Biochemist: An exposed phenylalanine stands out on one helix of our target, a bacterial carrier domain-containing protein. The binder is a nanobody, and each chain is numbered sequentially, without an antibody scheme.

Target: MVRMEQIKEQLVFFLQNEIFDSSIRIDPDTDLFETGFDSFSLVKLLVFIEKKYNLRIPEEKLTEDTLRDVNRISELIYAFQKD

Starting nanobody: QVQLVESGGGLVQPGGSLRLSCAASGITSIYNTMGWYRQAPGKQRELVARSFSENLTNYADSVKGRFTISRDNDKSTVYLQMNSLKPEDTAVYYCNIVSYDEELGPVVESWGQGTQVTVSS

Computed backbone of the complex, before any changes:
């Protein structure tokens, strides 16, 4: 099982290097949708989560609120690892 | 390869309604976002609405409360219900999908050919 803090670090690294321009700083509190998170970003993120954590989060749990920032996304990943 | 077939466009009077449909074939991943964009003559193509799921949808400010996007999860089809249409909604409406494709990788975008919506008295 991947620890919560480690999940946050891995997500920040992924977002910083694969999704956002290097001039944009991503912290766990950064609101992703206000920062330019689009359809490409969303699809890439969900594929990353499935491949990295072997998890498929149910669509009903995927909302703008639950995907707003790394903290919230990390909570989803952590919760579904325990299921 | 993904193919998109749009339908439902036409000529309508101000205040009228239209429902656009877009059926997708060739999707190989559950990870995709479907939506609608529009382009009026001399303007840039703009987002109208997009949906990843029932709980994750986005609308342009100009259409909120008037347009509703919906998806049929089983048919890979997206709909756009357009109510209270205005002359400024006149445009070619394009269906769009952004999807994961492991072979073409990692994420690809596909567009329909567009359907004309004209709002005129």
């Amino acid at each position: 099982m991947v620890r919560m803090e480690q999940i946050k670090e891995q997500l920040v690294f992924f977002l910083q290097n694969e999704i956002f321009d290097s001039s944009i700083r991503i912290d766990p509190d950064t609101d992703l949708f206000e920062t330019g998170f689009d359809s490409f970003s969303l699809v890439k993120l969900l594929v990353f989560i499935e491949k990295k954590y072997n998890l498929r989060i149910p669509e009903e749990k995927l909302t703008e609120d639950t995907l707003r920032d790394v903290n919230r996304i990390s909570e989803l990943i952590y919760a579904f690892q325990k299921d | 390869q993904v193919q998109l077939v749009e339908s439902g466009g036409g000529l309508v009077q101000p205040g009228g309604s239209l429902r656009l449909s877009c059926a997708a074939s060739g999707i190989t991943s559950i990870y995709n976002t479907m939506g609608w964009y529009r382009q009026a003559p001399g303007k840039q193509r703009e987002l109208v609405a997009r949906s990843f799921s029932e709980n994750l949808t986005n609308y342009a400010d100009s259409v909120k409360g008037r347009f509703t996007i919906s998806r049929d999860n089983d048919k890979s089809t997206v709909y756009l219900q357009m109510n209270s249409l205005k002359p400024e909604d006149t445009a070619v409406y394009y269906c769009n999908i952004v999807s994961y494709d492991e072979e073409l990788g990692p994420v690809v975008e596909s567009w329909g050919q567009g359907t004309q919506v004209t709002v005129s008295s």

How do they meet?

Structural biologist: The structures and outcomes here all come from computation, not measurement. That phenylalanine, target F40, lies against V98, V107 and E109 of the binder's CDR3. In CDR1, Y31 rests on target L46, V47 and E50, while F52 in CDR2 covers target L42, L46 and L62. Each variant is compared with the parent sequence, meaning the best design so far.

Biochemist: Does the N58->Y/E102->D variant of the binder hold the target more tightly or more loosely?

Structural biologist: More loosely, in the prediction. Binder E102 forms a salt bridge with target K51, which the shorter aspartate apparently cannot reach. Position 58 makes no stable contact as either residue. The lost bridge is a plausible cause, but the swaps are not separated, and neither is kept.

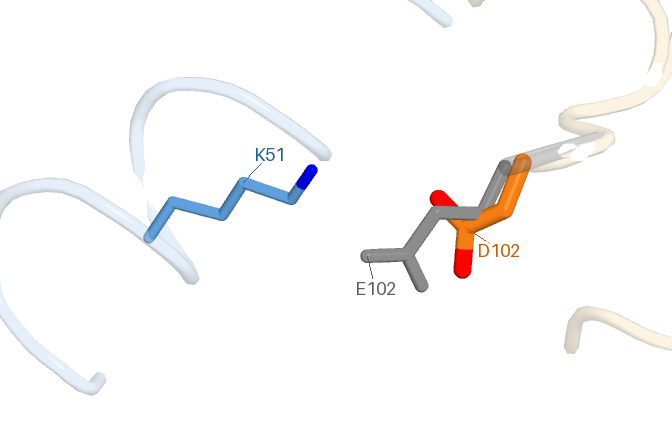
E102->D beside target K51, with the old side chain gray, the new one orange and the target's residues blue. The close-ups each come from a single predicted structure, whose polar contacts are dashed; the text counts only contacts that most of the models share.

Biochemist: Is S99->T predicted to strengthen or weaken binding?

Structural biologist: Predicted to strengthen it greatly. Serine and threonine both just graze target V43, so local contacts don't explain the gain. Elsewhere, binder framework residue K75 acquires a salt bridge to target E59. The branched threonine may steady CDR3, though that is an inference. T99 enters the parent sequence.

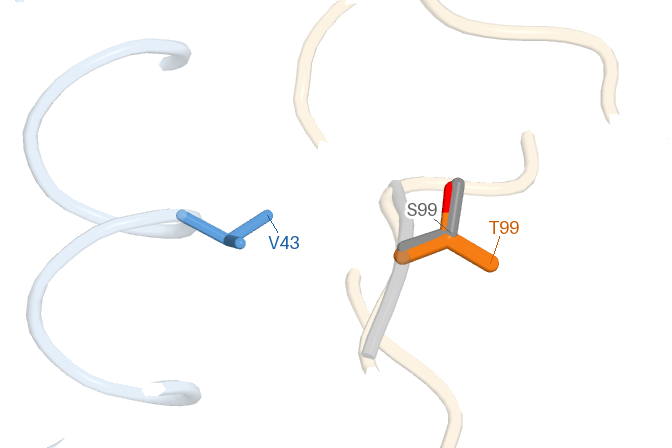
S99->T beside target V43.

Biochemist: Does F52->W/E54->S retain less affinity than the parent sequence?

Structural biologist: Yes, it is predicted to retain far less. Where F52 covers target L42, L46 and L62, tryptophan keeps L42 but otherwise lies on F37, D38 and S39. Binder L56 also leaves target L42. S54 gains a backbone hydrogen bond to target E59, where E54 has no lasting contact, and binder T33 and R50 hydrogen-bond to target S39. These polar gains may be poor compensation for uncovering the leucines.

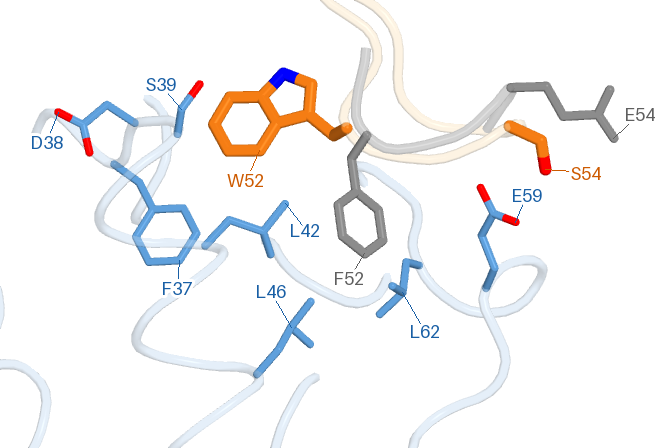
F52->W/E54->S with target F37, D38, S39, L42, L46, E59 and L62.

Biochemist: How would you categorise N32->L/V107->N: affinity-enhancing, reducing or neutral?

Structural biologist: Strongly affinity-reducing, as computed. In the parent sequence, N32 brushes target V43, and V107 sits against target F40, V43 and K44. The variant cannot be placed reliably, so its contacts are unknown. A polar amide could be costly on that greasy surface, but the swap at 32 could also be responsible.

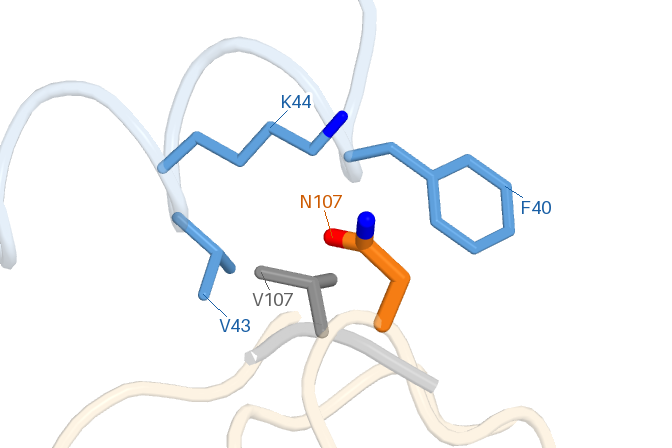
V107->N with target F40, V43 and K44.

Biochemist: Does R50->K bind more tightly or more loosely?

Structural biologist: More tightly, by prediction. Binder R50 only skims target F37, D38 and S39, whereas lysine hydrogen-bonds to S39. Nearby, binder N55 settles against target T63, and binder L56 against target L62. Lysine keeps the charge with a smaller tip, which perhaps lets CDR2 sit closer. K50 is carried forward.

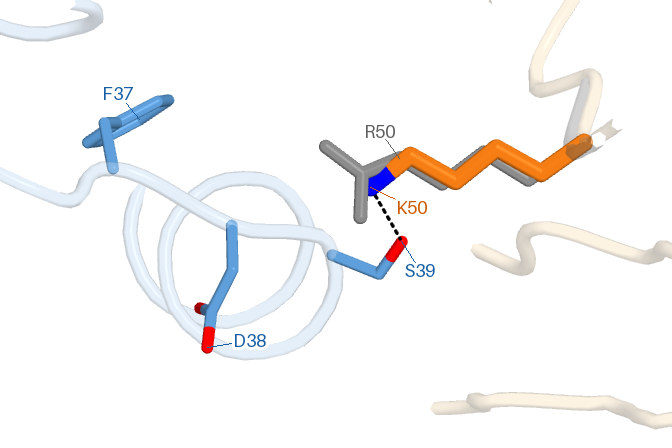
R50->K with target F37, D38 and S39.

Biochemist: Should E54->S alone strengthen or weaken binding?

Structural biologist: It is predicted to weaken it. The glutamate has no steady partner, and serine comes only into glancing contact with target E59, while binder L56 loses target L62. Removing an acid near another acid might seem helpful, and the contacts at 54 don't explain the decline.

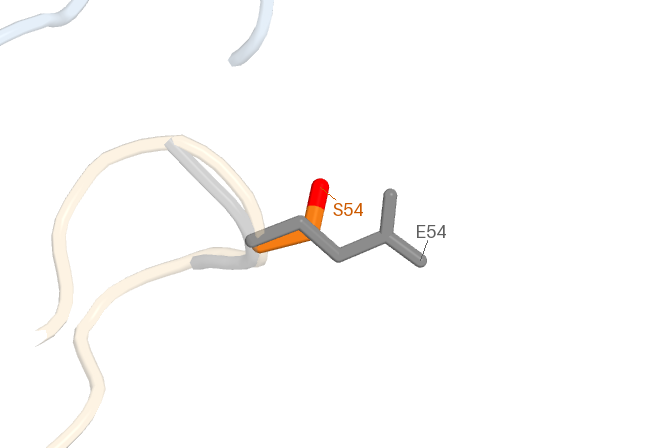
E54->S, with no target residue close enough to draw.

Biochemist: Does F52->L/S53->T retain less affinity?

Structural biologist: Yes, its predicted affinity is lower. Leucine keeps target L42 and touches S39, but gives up L46. T53 keeps serine's contact with target E59 and adds L62, hydrogen-bonding to its backbone. Binder T33 gains a hydrogen bond to target S39, binder L56 trades target L42 and L62 for F33, and binder E54 approaches the like-charged target E59. Poorer coverage of the leucines and charge repulsion could both contribute.

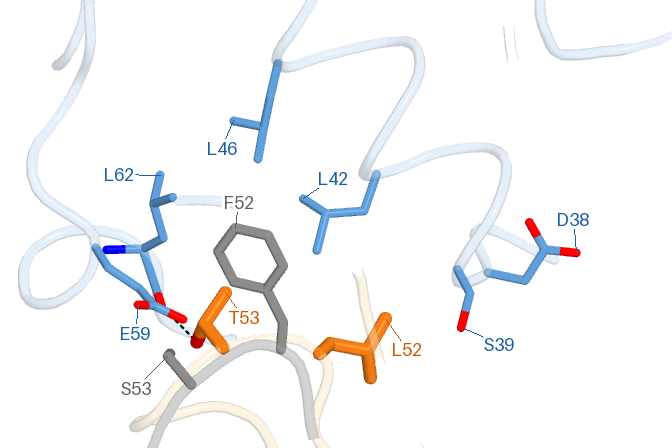
F52->L/S53->T with target D38, S39, L42, L46, E59 and L62.

Biochemist: Which category fits Y31->F?

Structural biologist: Affinity-reducing, in the model. Phenylalanine still lies on target L46, V47 and E50, and also reaches target R56, but it lacks the hydroxyl that hydrogen-bonds to E50. Tyrosine seems suited to this boundary between hydrophobic and charged surface.

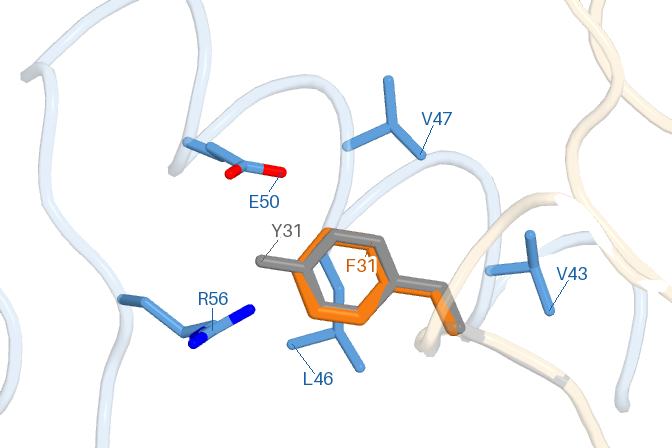
Y31->F with target V43, L46, V47, E50 and R56.

Biochemist: Is binding tighter or looser with S53->T/V98->T?

Structural biologist: Much looser, as predicted. T53 stays on target E59 and adds a hydrogen bond to the backbone of target L62, although binder L56 loses that leucine. T98 touches target S39 and F40 just as valine does. Threonine has valine's shape with a hydroxyl replacing a methyl, and burying that hydroxyl against F40 may be costly. Neither swap appears alone, however.

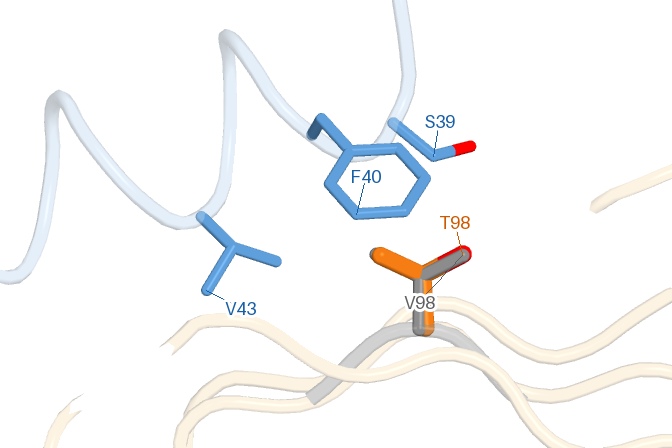
V98->T with target S39, F40 and V43.

Biochemist: Is N32->L/E109->L expected to strengthen or weaken binding?

Structural biologist: Expected to weaken it greatly. The parent sequence has E109 against target F40 and N32 just reaching target V43, but the variant yields no dependable arrangement to compare. Both variants containing L32 behave this way, which casts suspicion on that swap without isolating it.

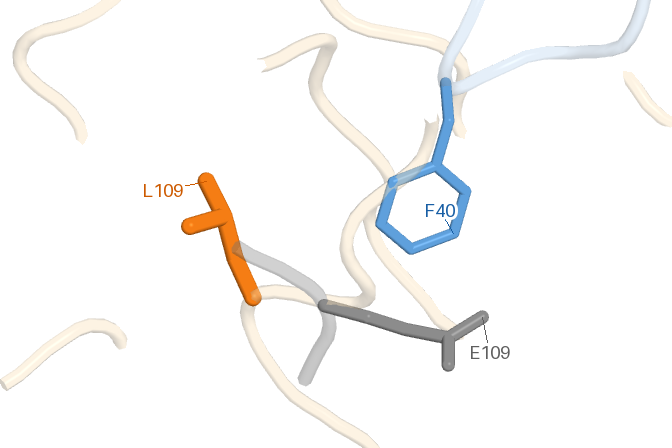
E109->L beside target F40, with the variant laid onto the earlier design's pose.

Biochemist: Does V107->Y retain less affinity?

Structural biologist: Yes, far less in the prediction. Tyrosine meets the same target residues as valine: F40, V43 and K44. Yet binder K50 loses its hydrogen bond to target S39, and binder L56 loses target L62. The larger ring may prop CDR3 away enough to disturb the fit of CDR2.

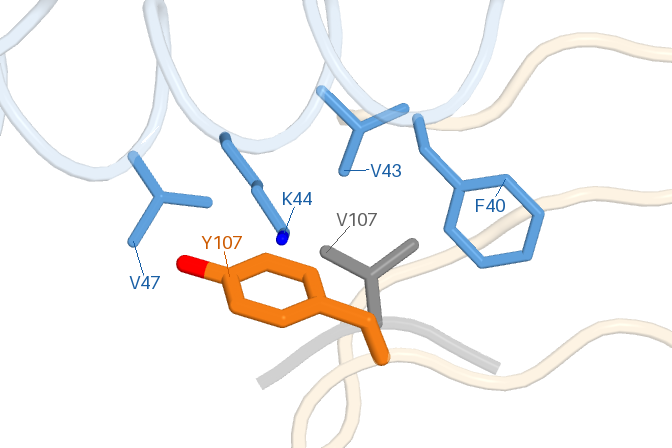
V107->Y with target F40, V43, K44 and V47.

Biochemist: Is N55->L enhancing, reducing or neutral?

Structural biologist: Strongly reducing for predicted affinity. Leucine keeps asparagine's contact with target T63 and adds E60, while the hydrogen bond from binder K50 to target S39 disappears. A purely hydrocarbon side chain may be a poor partner for those polar neighbours.

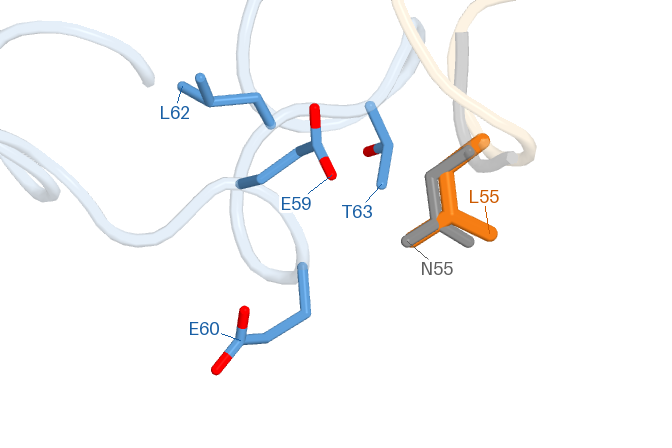
N55->L with target E59, E60, L62 and T63.

Biochemist: And N55->W, tighter or looser?

Structural biologist: Much looser, as modelled. Tryptophan extends beyond target T63 to F33, L42, L62, E64 and L67, and hydrogen-bonds to the L62 backbone. But the nanobody shifts. Binder Y31 loses target V47 and E50, including its hydrogen bond, and bonds instead to the backbone of target I57. Binder T33 picks up target F40 and the S39 backbone. The indole seems to win its contacts at the expense of the existing fit.

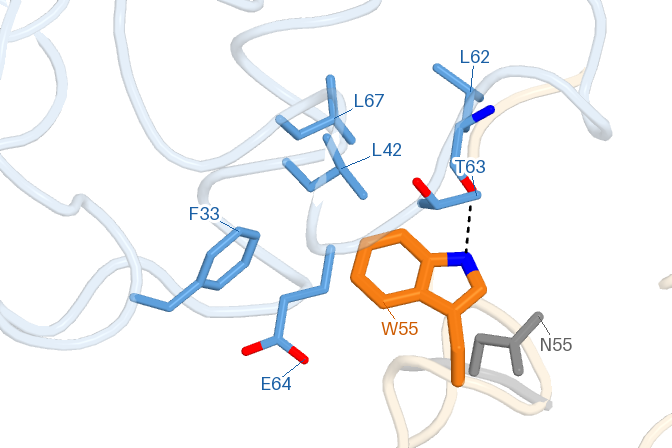
N55->W with target F33, L42, L62, T63, E64 and L67, the old binder laid onto the new pose.

Biochemist: Does T33->E/V107->E strengthen or weaken binding?

Structural biologist: It is predicted to weaken it sharply. Binder E33 hydrogen-bonds to target S39, which threonine simply rests against. E107 keeps target F40 and forms a salt bridge with K44, but loses valine's packing against V43. Binder L56 also parts from target L62. Stripping water from the carboxylates may cost more than the new bonds repay.

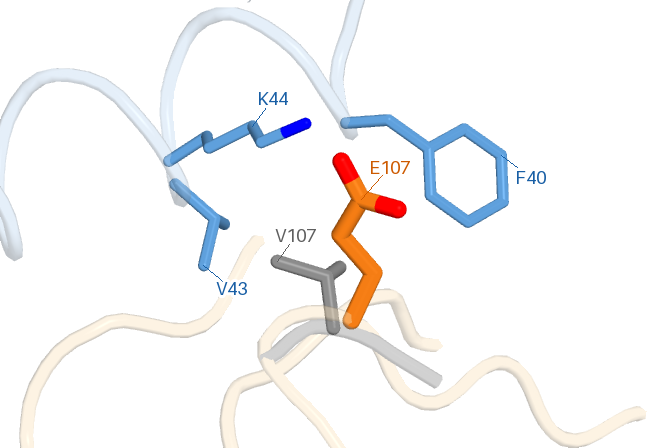
V107->E with target F40, V43 and K44.

Biochemist: Does T33->V/N55->Y retain less affinity?

Structural biologist: No, it is predicted to hold more. Binder V33 sits on target S39 as threonine does, while Y55 lies against target E59 and E60 instead of T63. The gain comes despite losing the bond from binder K50 to target S39 and the contact of binder L56 with target L62. A ring with a polar tip may suit this acidic edge better than leucine or tryptophan, but valine could equally supply the benefit. Both swaps join the parent sequence.

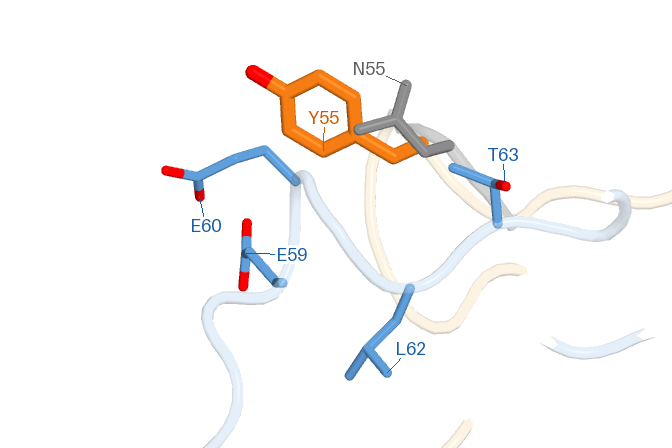
N55->Y with target E59, E60, L62 and T63.

Biochemist: How would you categorise F52->G?

Structural biologist: Strongly affinity-reducing, by prediction. Without the ring, packing against target L42, L46 and L62 vanishes, and glycine makes a backbone hydrogen bond to S39. The binder moves, bringing its V33 onto target F40 and V43 and its K50 onto target D38. Binder L56 leaves target T63 and E64, and the bridge from binder K75 to target E59 breaks. F52 appears to anchor the orientation.

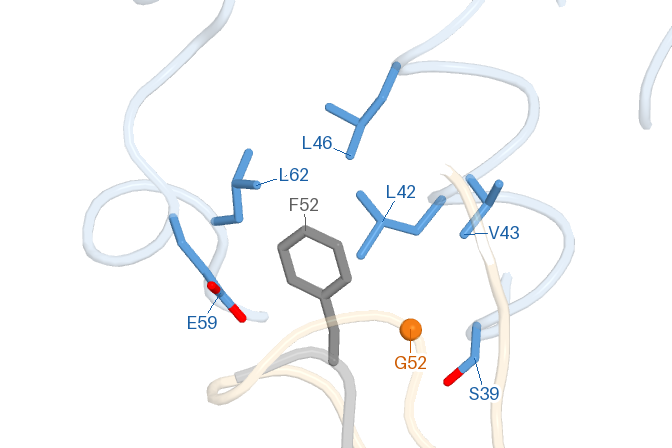
F52->G with target S39, L42, V43, L46, E59 and L62.

Biochemist: Which design comes out best overall?

Structural biologist: The one carrying T33->V/R50->K/N55->Y/S99->T. It is predicted to bind far better than the start, and its interface is modelled with confidence.

Its sequence: QVQLVESGGGLVQPGGSLRLSCAASGITSIYNVMGWYRQAPGKQRELVAKSFSEYLTNYADSVKGRFTISRDNDKSTVYLQMNSLKPEDTAVYYCNIVTYDEELGPVVESWGQGTQVTVSS

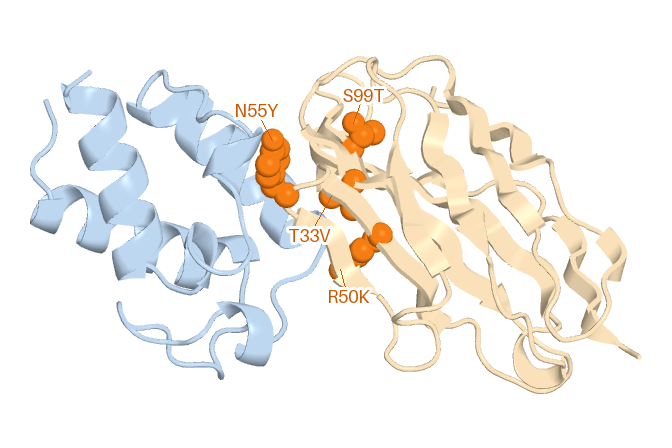
The whole final complex, with the target pale blue, the binder pale orange and side chains that differ from the start as orange spheres.

Biochemist: So what does this target want from a binder?

Structural biologist: The predictions favor closely fitted hydrophobic side chains in the centre and polar partners at the rim. Binder position 52 does best as phenylalanine over target L42, L46 and L62. Position 31 prefers tyrosine, with its ring on target L46 and V47 and its hydroxyl on E50. Around target F40, the favored design keeps compact valines at 98 and 107, with E109 alongside.

At the rim, binder Y100 hydrogen-bonds to target K51, and binder K75 pairs with target E59, though neither is varied. Binder T99 and K50 each help, perhaps indirectly, since T99 hardly meets the target and the K50 hydrogen bond does not persist. V33 and Y55 are supported only as a pair.

The predictions argue against resizing binder F52, removing the Y31 hydroxyl, putting serine at 54, or placing tyrosine at 107 or leucine or tryptophan at 55. Polar residues at 98 or 107 and leucine at 32 are suspect too, though only from paired swaps. On this surface, a new hydrogen bond or a broader footprint is seldom favored when it displaces the central packing.